# Shaping a minibinder against the helices of a 14-3-3 protein

The surface this binder covers is mostly helical, with a strip of leucines and isoleucines bordered by charged side chains. It belongs to a 14-3-3 domain-containing protein, and a 67-residue, three-helix minibinder lies across it.

Target sequence: MDDREDLVYQAKLAEQAERYDEMVESMKKVAGMDVELTVEERNLLSVAYKNVIGARRASWRIISSIEQKEENKGGEDKLKMIREYRQMVETELKLICCDILDVLDKHLIPAANTGESK

Starting binder: VREKYEAQLAKVRHILRTATKMNRYERRMWRNFRRLLRRAIGGLGVTDDDVIDRVRGIYMYFLDRPR

Computed backbone of the complex, before any changes:
């Protein structure tokens, strides 16, 4: 499961199973191998993050709508739980964004500085 | 809230500091994202969706870029 071909296959299985979090994890490992991604691998990585972000944004929108309705009713006890859940989804989105920036910084933008030793 | 964007800002700063093969368009793209993050941290009307859309746009650009 450390081999590049195995990781790509795992990502394809995860895509078929609609397990996009796992798809992302497999393709992050491929991107981390310091070998330029193939067209297929780029597409898989693109599909994986698109779906993961999309799912979290959809969740966020649903929770935000529920929050607005509860605010209109004045249900303060439920509002606390709703807001905590929304914040959890927001945190997941931020972590995904940071993961994307790490992948870009370390693996997709050509090695910007061959002497990063310091 | 603010802490979540400071980590992203630090990563963008690192990219701008260390990337030597970035063309002028790409460097401007990262500078614009840096500005967006600073505005988000400062509470200047930037939504979480704005930041997410920008990250996704940058990500898709580099994935579609040949070599």

All structures and binding changes here are computed, not measured. Each round applies swaps to the parent sequence, meaning the best binder so far. Swaps always refer to the binder, and target residues are labelled as such.

## The charged rim and the residues beside it

Round 1 pairs Ile15Met with Asp48Tyr. Ile15 rests on target Asp105 and Ile109, while Asp48 forms a salt bridge with target Lys94 near the like-charged Glu90. With both applied, predicted binding is greatly reduced. The variant has no reliable placement, so contacts cannot explain the loss.

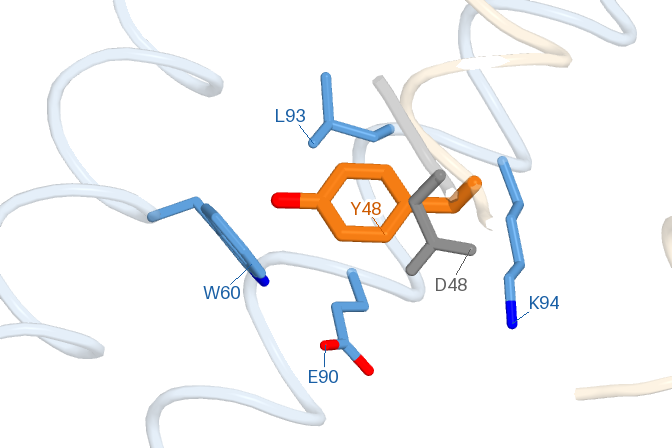
Asp48Tyr near target Trp60, Glu90, Leu93 and Lys94, with the old side chain gray, the new one orange and target residues blue. Here and below, any dashes link polar atoms that lie close in one sampled model; a bond that most other predictions lack is treated as absent in the text.

Round 2 tries Thr20Glu, in a loop without lasting target contact, and Asp49Gly, at a salt bridge to target Arg57. Computationally, this binder compares very unfavorably with the parent sequence. Its position is uncertain, but glycine cannot form the bridge and may loosen helix 3.

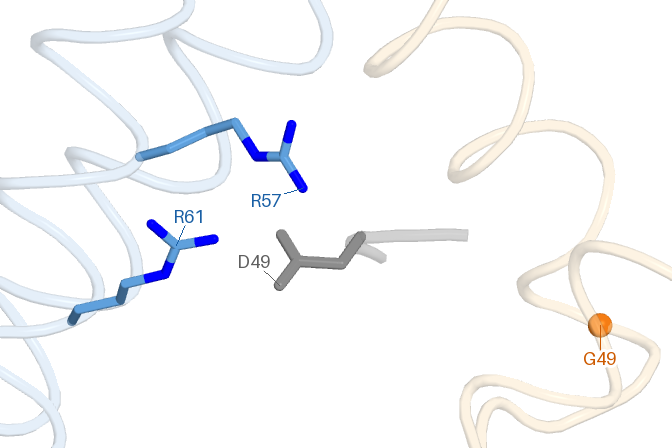
Asp49Gly, laid onto the parent's pose, with target Arg57 and Arg61.

Round 3 combines Ile15Leu, beside target Asp105 and Ile109, with Arg67Asn, at a salt bridge to target Glu36. For modelled binding, the pair is strongly detrimental. No dependable structure emerges; either the altered branching or the missing charge could matter.

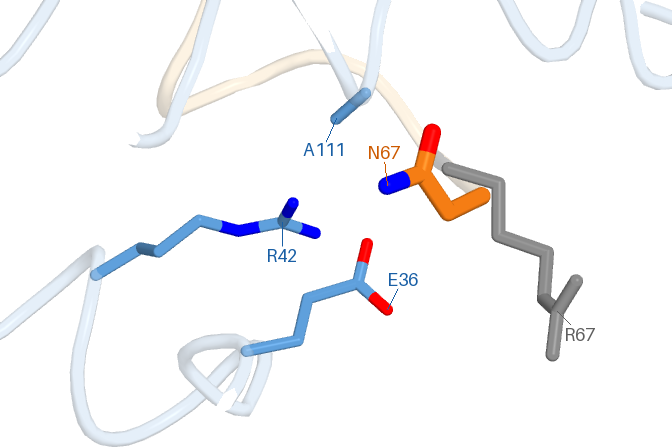
Arg67Asn with target Glu36, Arg42 and Ala111.

## Along helices 3 and 1

Round 4 makes Asp49Gly and Phe62Met, replacing a partner of target Arg57 and a ring lying on target Leu104 and Ile109. With these swaps, binding is expected to fall. The complex is too uncertain to blame either one.

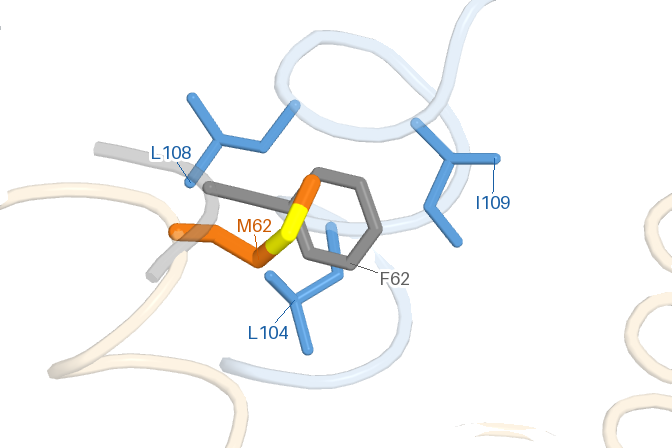
Phe62Met with target Leu104, Leu108 and Ile109.

Round 5 brings Leu63Tyr and Arg67Tyr. Leu63 nestles against target Arg42, Leu45 and Ser46, and Arg67 pairs with target Glu36. The variant's computed binding falls short of the parent's. Its contacts are unclear, though crowding at 63 and lost charge at 67 are plausible causes.

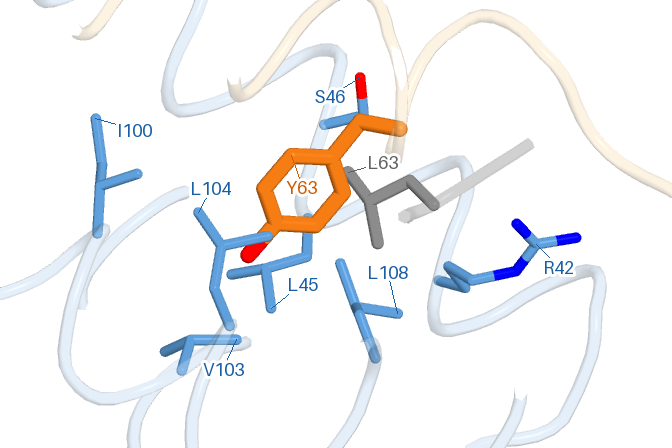
Leu63Tyr with target Arg42, Leu45, Ser46, Leu104 and Leu108.

Round 6 tests Gln8Arg and Ile15Met, where the old residues touch target Cys98 and Leu101, and Asp105 and Ile109, respectively. The combination is predicted to be very harmful to binding. It cannot be placed reliably; perhaps this face of helix 1 accommodates the longer side chains poorly.

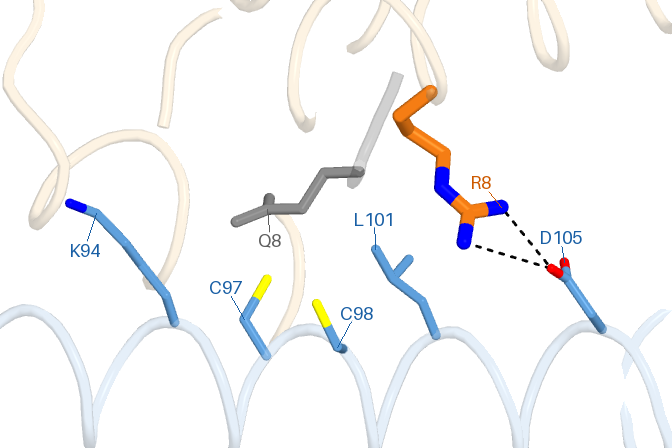
Gln8Arg with target Cys97, Cys98 and Leu101.

Round 7 applies Val55Ala and Asp64Ser. Val55 sits on target Cys97 and Ile100, while Asp64 has no regular partner. With both applied, modelled binding is reduced. No clear arrangement results, but alanine probably leaves hydrophobic space unfilled.

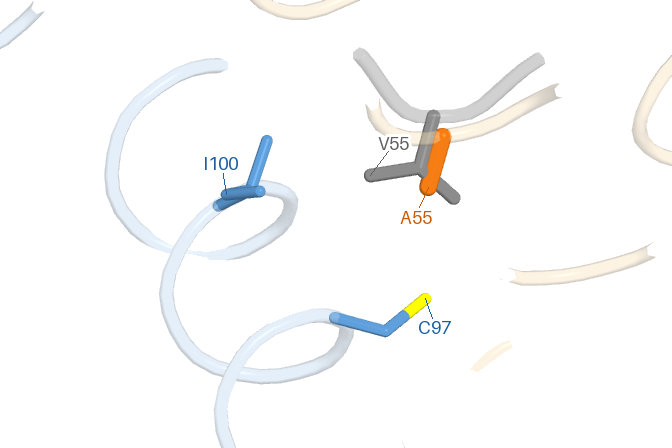
Val55Ala with target Cys97 and Ile100.

Round 8 joins Lys4Met to Gln8Val. Lys4 lies against the like-charged target Lys94, and Gln8 against target Cys98 and Leu101. Computationally, this binder compares unfavorably with the parent sequence, which is still the starting design. There are no trustworthy contacts to explain why.

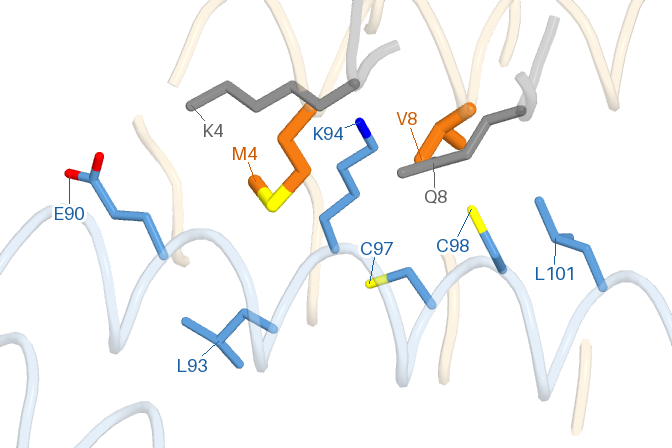
Lys4Met and Gln8Val with target Leu93, Lys94, Cys98 and Leu101.

## The hydrophobic strip

Round 9 makes Val1Pro, Lys4Met and Tyr59Phe. Val1 has no lasting contact, and Lys4 adjoins target Lys94. Tyr59 hydrogen-bonds to the backbone of target Leu45 and also touches target Ser46, Tyr49 and Ile100. For predicted binding, the trio is highly beneficial, and it becomes the parent sequence.

Phe59 gives up the hydrogen bond and the Ser46 contact but reaches target Leu104 and Leu108, suggesting that the ring settles better among nonpolar neighbors without its hydroxyl. Met4 meets target Thr91, Lys94 and Leu95 free of charge repulsion, and Pro1 only grazes the surface. No swap earns sole credit, and Lys4Met was also part of round 8's setback.

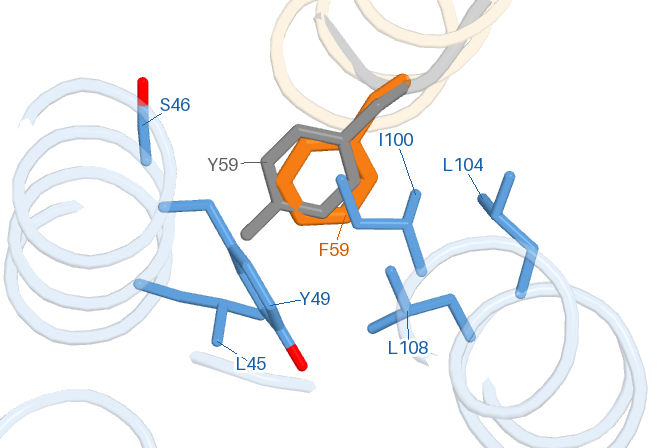
Tyr59Phe with target Leu45, Ser46, Tyr49, Ile100, Leu104 and Leu108.

Round 10 tries Ile15Tyr and Trp30Phe. Ile15 touches target Asp105, while Trp30 spans target Leu101, Leu104 and Ile109. With these applied, expected binding drops sharply. Tyr15 still meets Asp105, but Phe30 only brushes Ile109, and binder His14 loses its hydrogen bond to Asp105. The smaller ring at 30 probably covers too little of the strip.

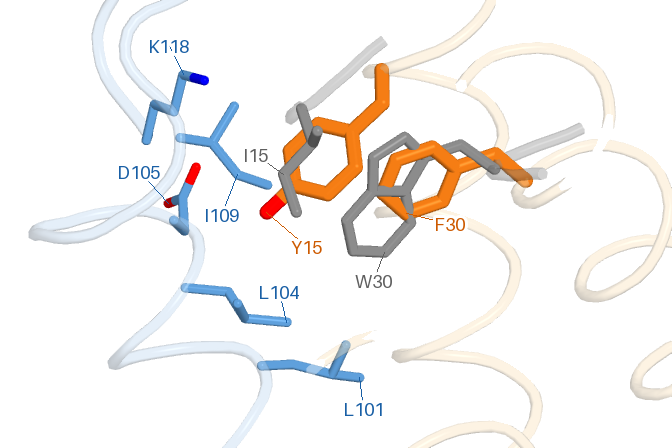
Ile15Tyr and Trp30Phe with target Leu101, Leu104, Asp105 and Ile109.

Round 11 pairs Ile15Tyr, at target Asp105, with Phe62Met, at target Leu104 and Ile109. Computationally, this binder fares far worse than the parent sequence. Met62 keeps both neighbors, and Tyr15 hydrogen-bonds to the backbone of target Leu101. Binder His14 again loses its bond, however, hinting that a bulky tyrosine disturbs the residue next door.

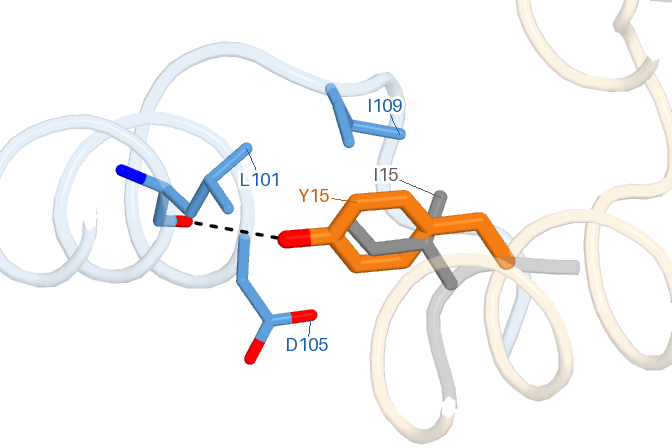
Ile15Tyr with target Leu101, Asp105 and Ile109.

Round 12 introduces Val55Leu and Met60Asp. Val55 contacts target Cys97 and Ile100, while Met60 skims target Ser46. For modelled binding, the pair is beneficial, and both carry forward. Leu55 extends to target Leu101 as well, whereas Asp60 remains peripheral in this structure. Fuller packing at 55 is the likely reason, consistent with the loss in round 7.

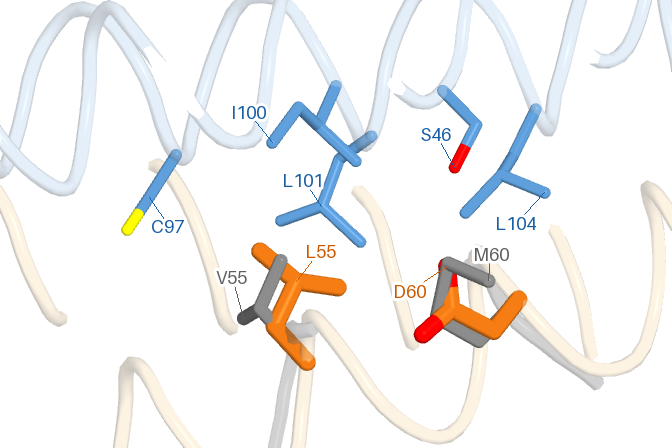
Val55Leu and Met60Asp with target Ser46, Cys97, Ile100, Leu101 and Leu104.

## The start of helix 3

Round 13 combines Pro1Ser, Thr18Lys and Asp49His. Pro1 and Thr18 hardly reach the target, while Asp49 bridges target Arg57 and Arg61. With all three applied, predicted binding is roughly maintained, and the parent sequence stays. Lys18 pairs with target Asp105, and His49 hydrogen-bonds to Arg57 and leans on target Trp60. These gains may offset the loss of Asp49's bridges and binder His14's hydrogen bond.

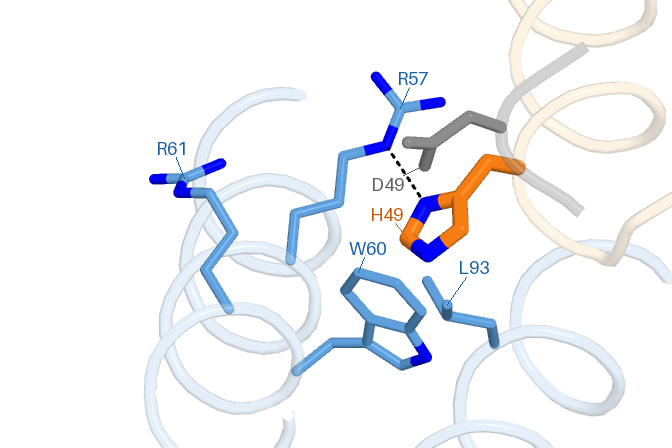
Asp49His with target Arg57, Trp60, Arg61 and Leu93.

Round 14 makes Asp48Ile and Arg56Leu. Asp48 bridges target Lys94 but sits near target Glu90; Arg56 touches target Ile53 close to target Arg57. Computationally, this binder compares favorably with the parent sequence and replaces it. Ile48 rests on target Trp60, and Leu56 keeps the Ile53 contact. Removing like-charge pairings while adding nonpolar contact seems to outweigh the lost bridge.

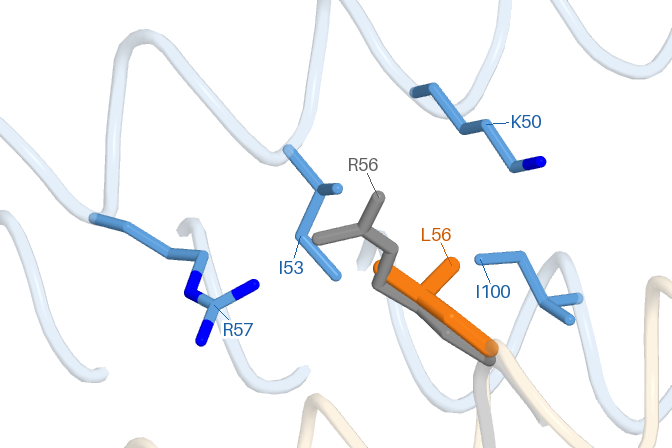
Arg56Leu with target Lys50, Ile53, Arg57 and Ile100.

## The end of helix 3 and the polar edges

Round 15 tests Ile15Val, Asp60Tyr and Phe62Leu. Ile15 touches target Asp105, Asp60 now bridges target Lys50, and Phe62 covers target Leu104 and Ile109. For predicted binding, the set is detrimental. The binder shifts, Val15 gains Ile109 as Leu62 loses it, and Tyr60 merely rests against Lys50. The missing bridge and smaller side chain at 62 may both contribute.

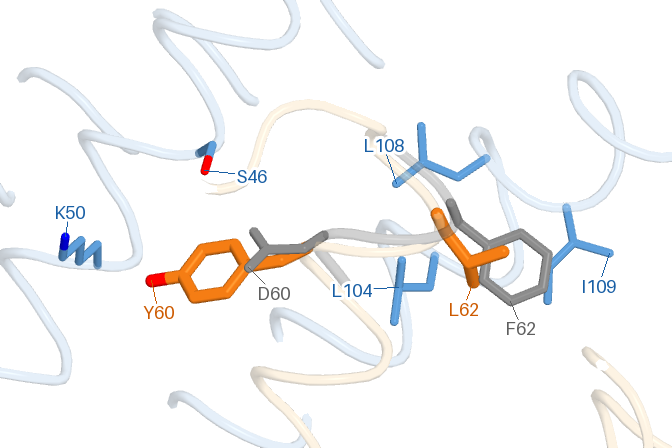
Phe62Leu and Asp60Tyr with target Ser46, Lys50, Leu104, Leu108 and Ile109.

Round 16 applies Pro1Tyr, His14Asn and Asp60Gln, whose old residues meet target Glu90, Asp105 and Lys50, respectively. With these swaps, modelled binding is greatly reduced. Tyr1 leaves Glu90, Asn14 keeps the bond to Asp105, and Gln60 hydrogen-bonds to target Ser46 and Lys50. Losing the charge pair may hurt, as may the contacts shed by binder Met4, Ala7 and Lys21.

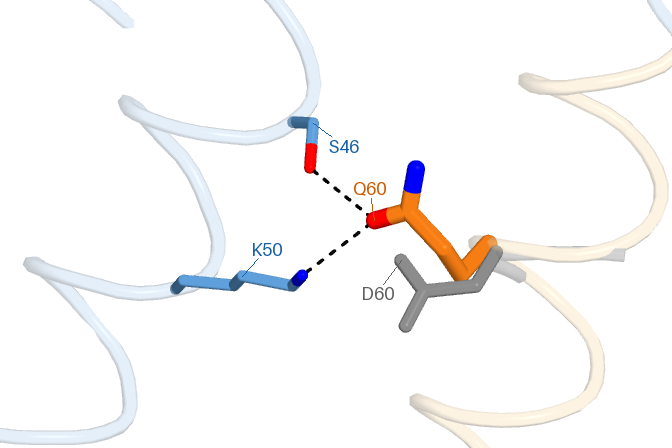
Asp60Gln with target Ser46 and Lys50.

Round 17 tries Lys21Arg and Arg67Gln. Lys21 lies on target Ile109 and Pro110, and Arg67 makes a backbone hydrogen bond to target Glu36. Computationally, this variant binds comparably to the parent sequence, which is retained. Arg21 keeps Pro110 and Gln67 only grazes Glu36, so the lost loop contacts probably matter little here.

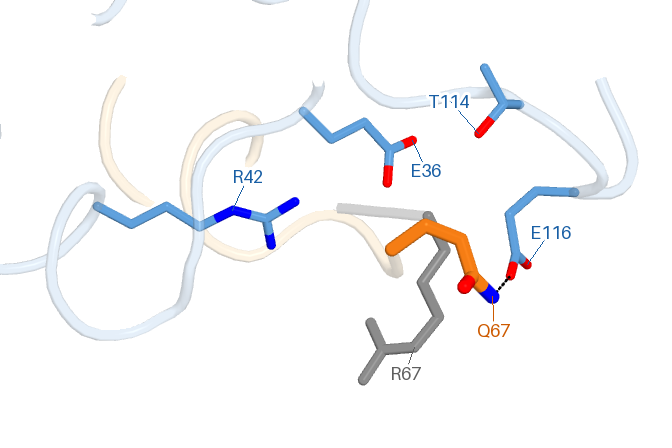
Arg67Gln with target Glu36, Arg42, Thr114 and Glu116.

Round 18 brings Met4Arg, Lys11Arg and Arg65Lys. Met4 touches target Leu93 and Lys94, Lys11 bridges target Asp102, and Arg65 hydrogen-bonds to the backbone of target Ile109. For expected binding, the trio is detrimental. Arg11 adds a bridge to target Asp105 but approaches target Lys106, Arg4 returns positive charge to Lys94's side, and Lys65 loses the backbone bond. Those costs plausibly exceed the gain.

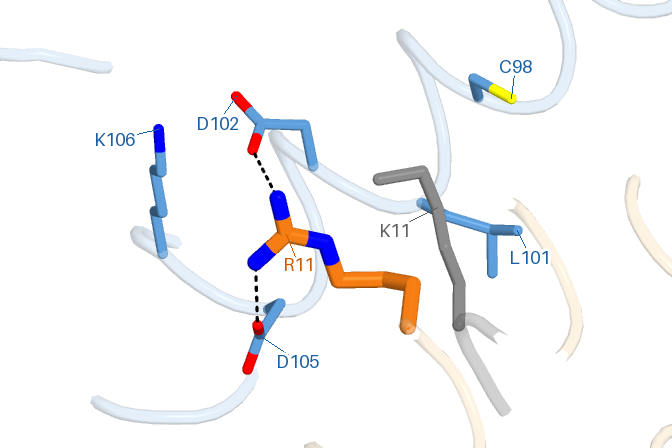
Lys11Arg with target Cys98, Leu101, Asp102, Asp105 and Lys106.

## The whole interface

The best design comes from round 14 and carries Val1Pro, Lys4Met, Asp48Ile, Val55Leu, Arg56Leu, Tyr59Phe and Met60Asp. Its interface is modelled with confidence, and its predicted binding is far better than the start's.

Final binder: PREMYEAQLAKVRHILRTATKMNRYERRMWRNFRRLLRRAIGGLGVTIDDVIDRLLGIFDYFLDRPR

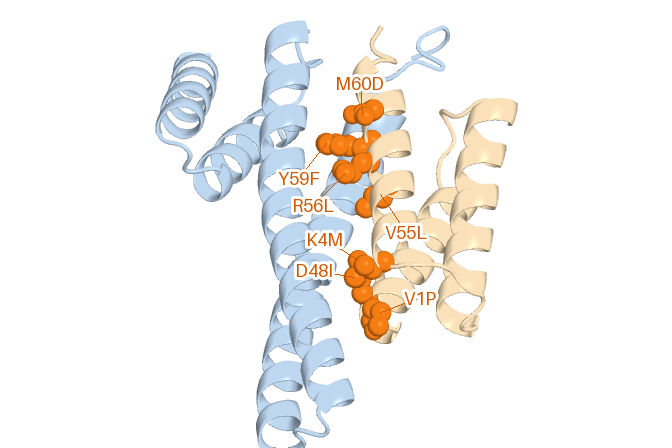
The final complex, with the target pale blue, the binder pale orange and side chains that differ from the start as orange spheres.

The predictions favor a well-filled hydrophobic center: binder Trp30, Leu55, Phe59, Phe62 and Leu63 over target Leu45, Ile100, Leu101, Leu104, Leu108 and Ile109. They also favor nonpolar residues at binder positions 4, 48 and 56, where the original charges sit near like charges.

Around that center, the favored design matches charges, with binder Asp49 and Asp53 facing target Arg57, binder Asp60 facing target Lys50, and binder Lys11 facing target Asp102. It keeps binder His14 and Ile15 against target Asp105; every variant that replaces Ile15 ranks lower.

Because swaps come in groups, each preference is an inference. With that limit, the predictions argue against smaller side chains at binder positions 30, 55 and 62, glycine at 49, positive charge at 4, and giving up the salt bridge at 60.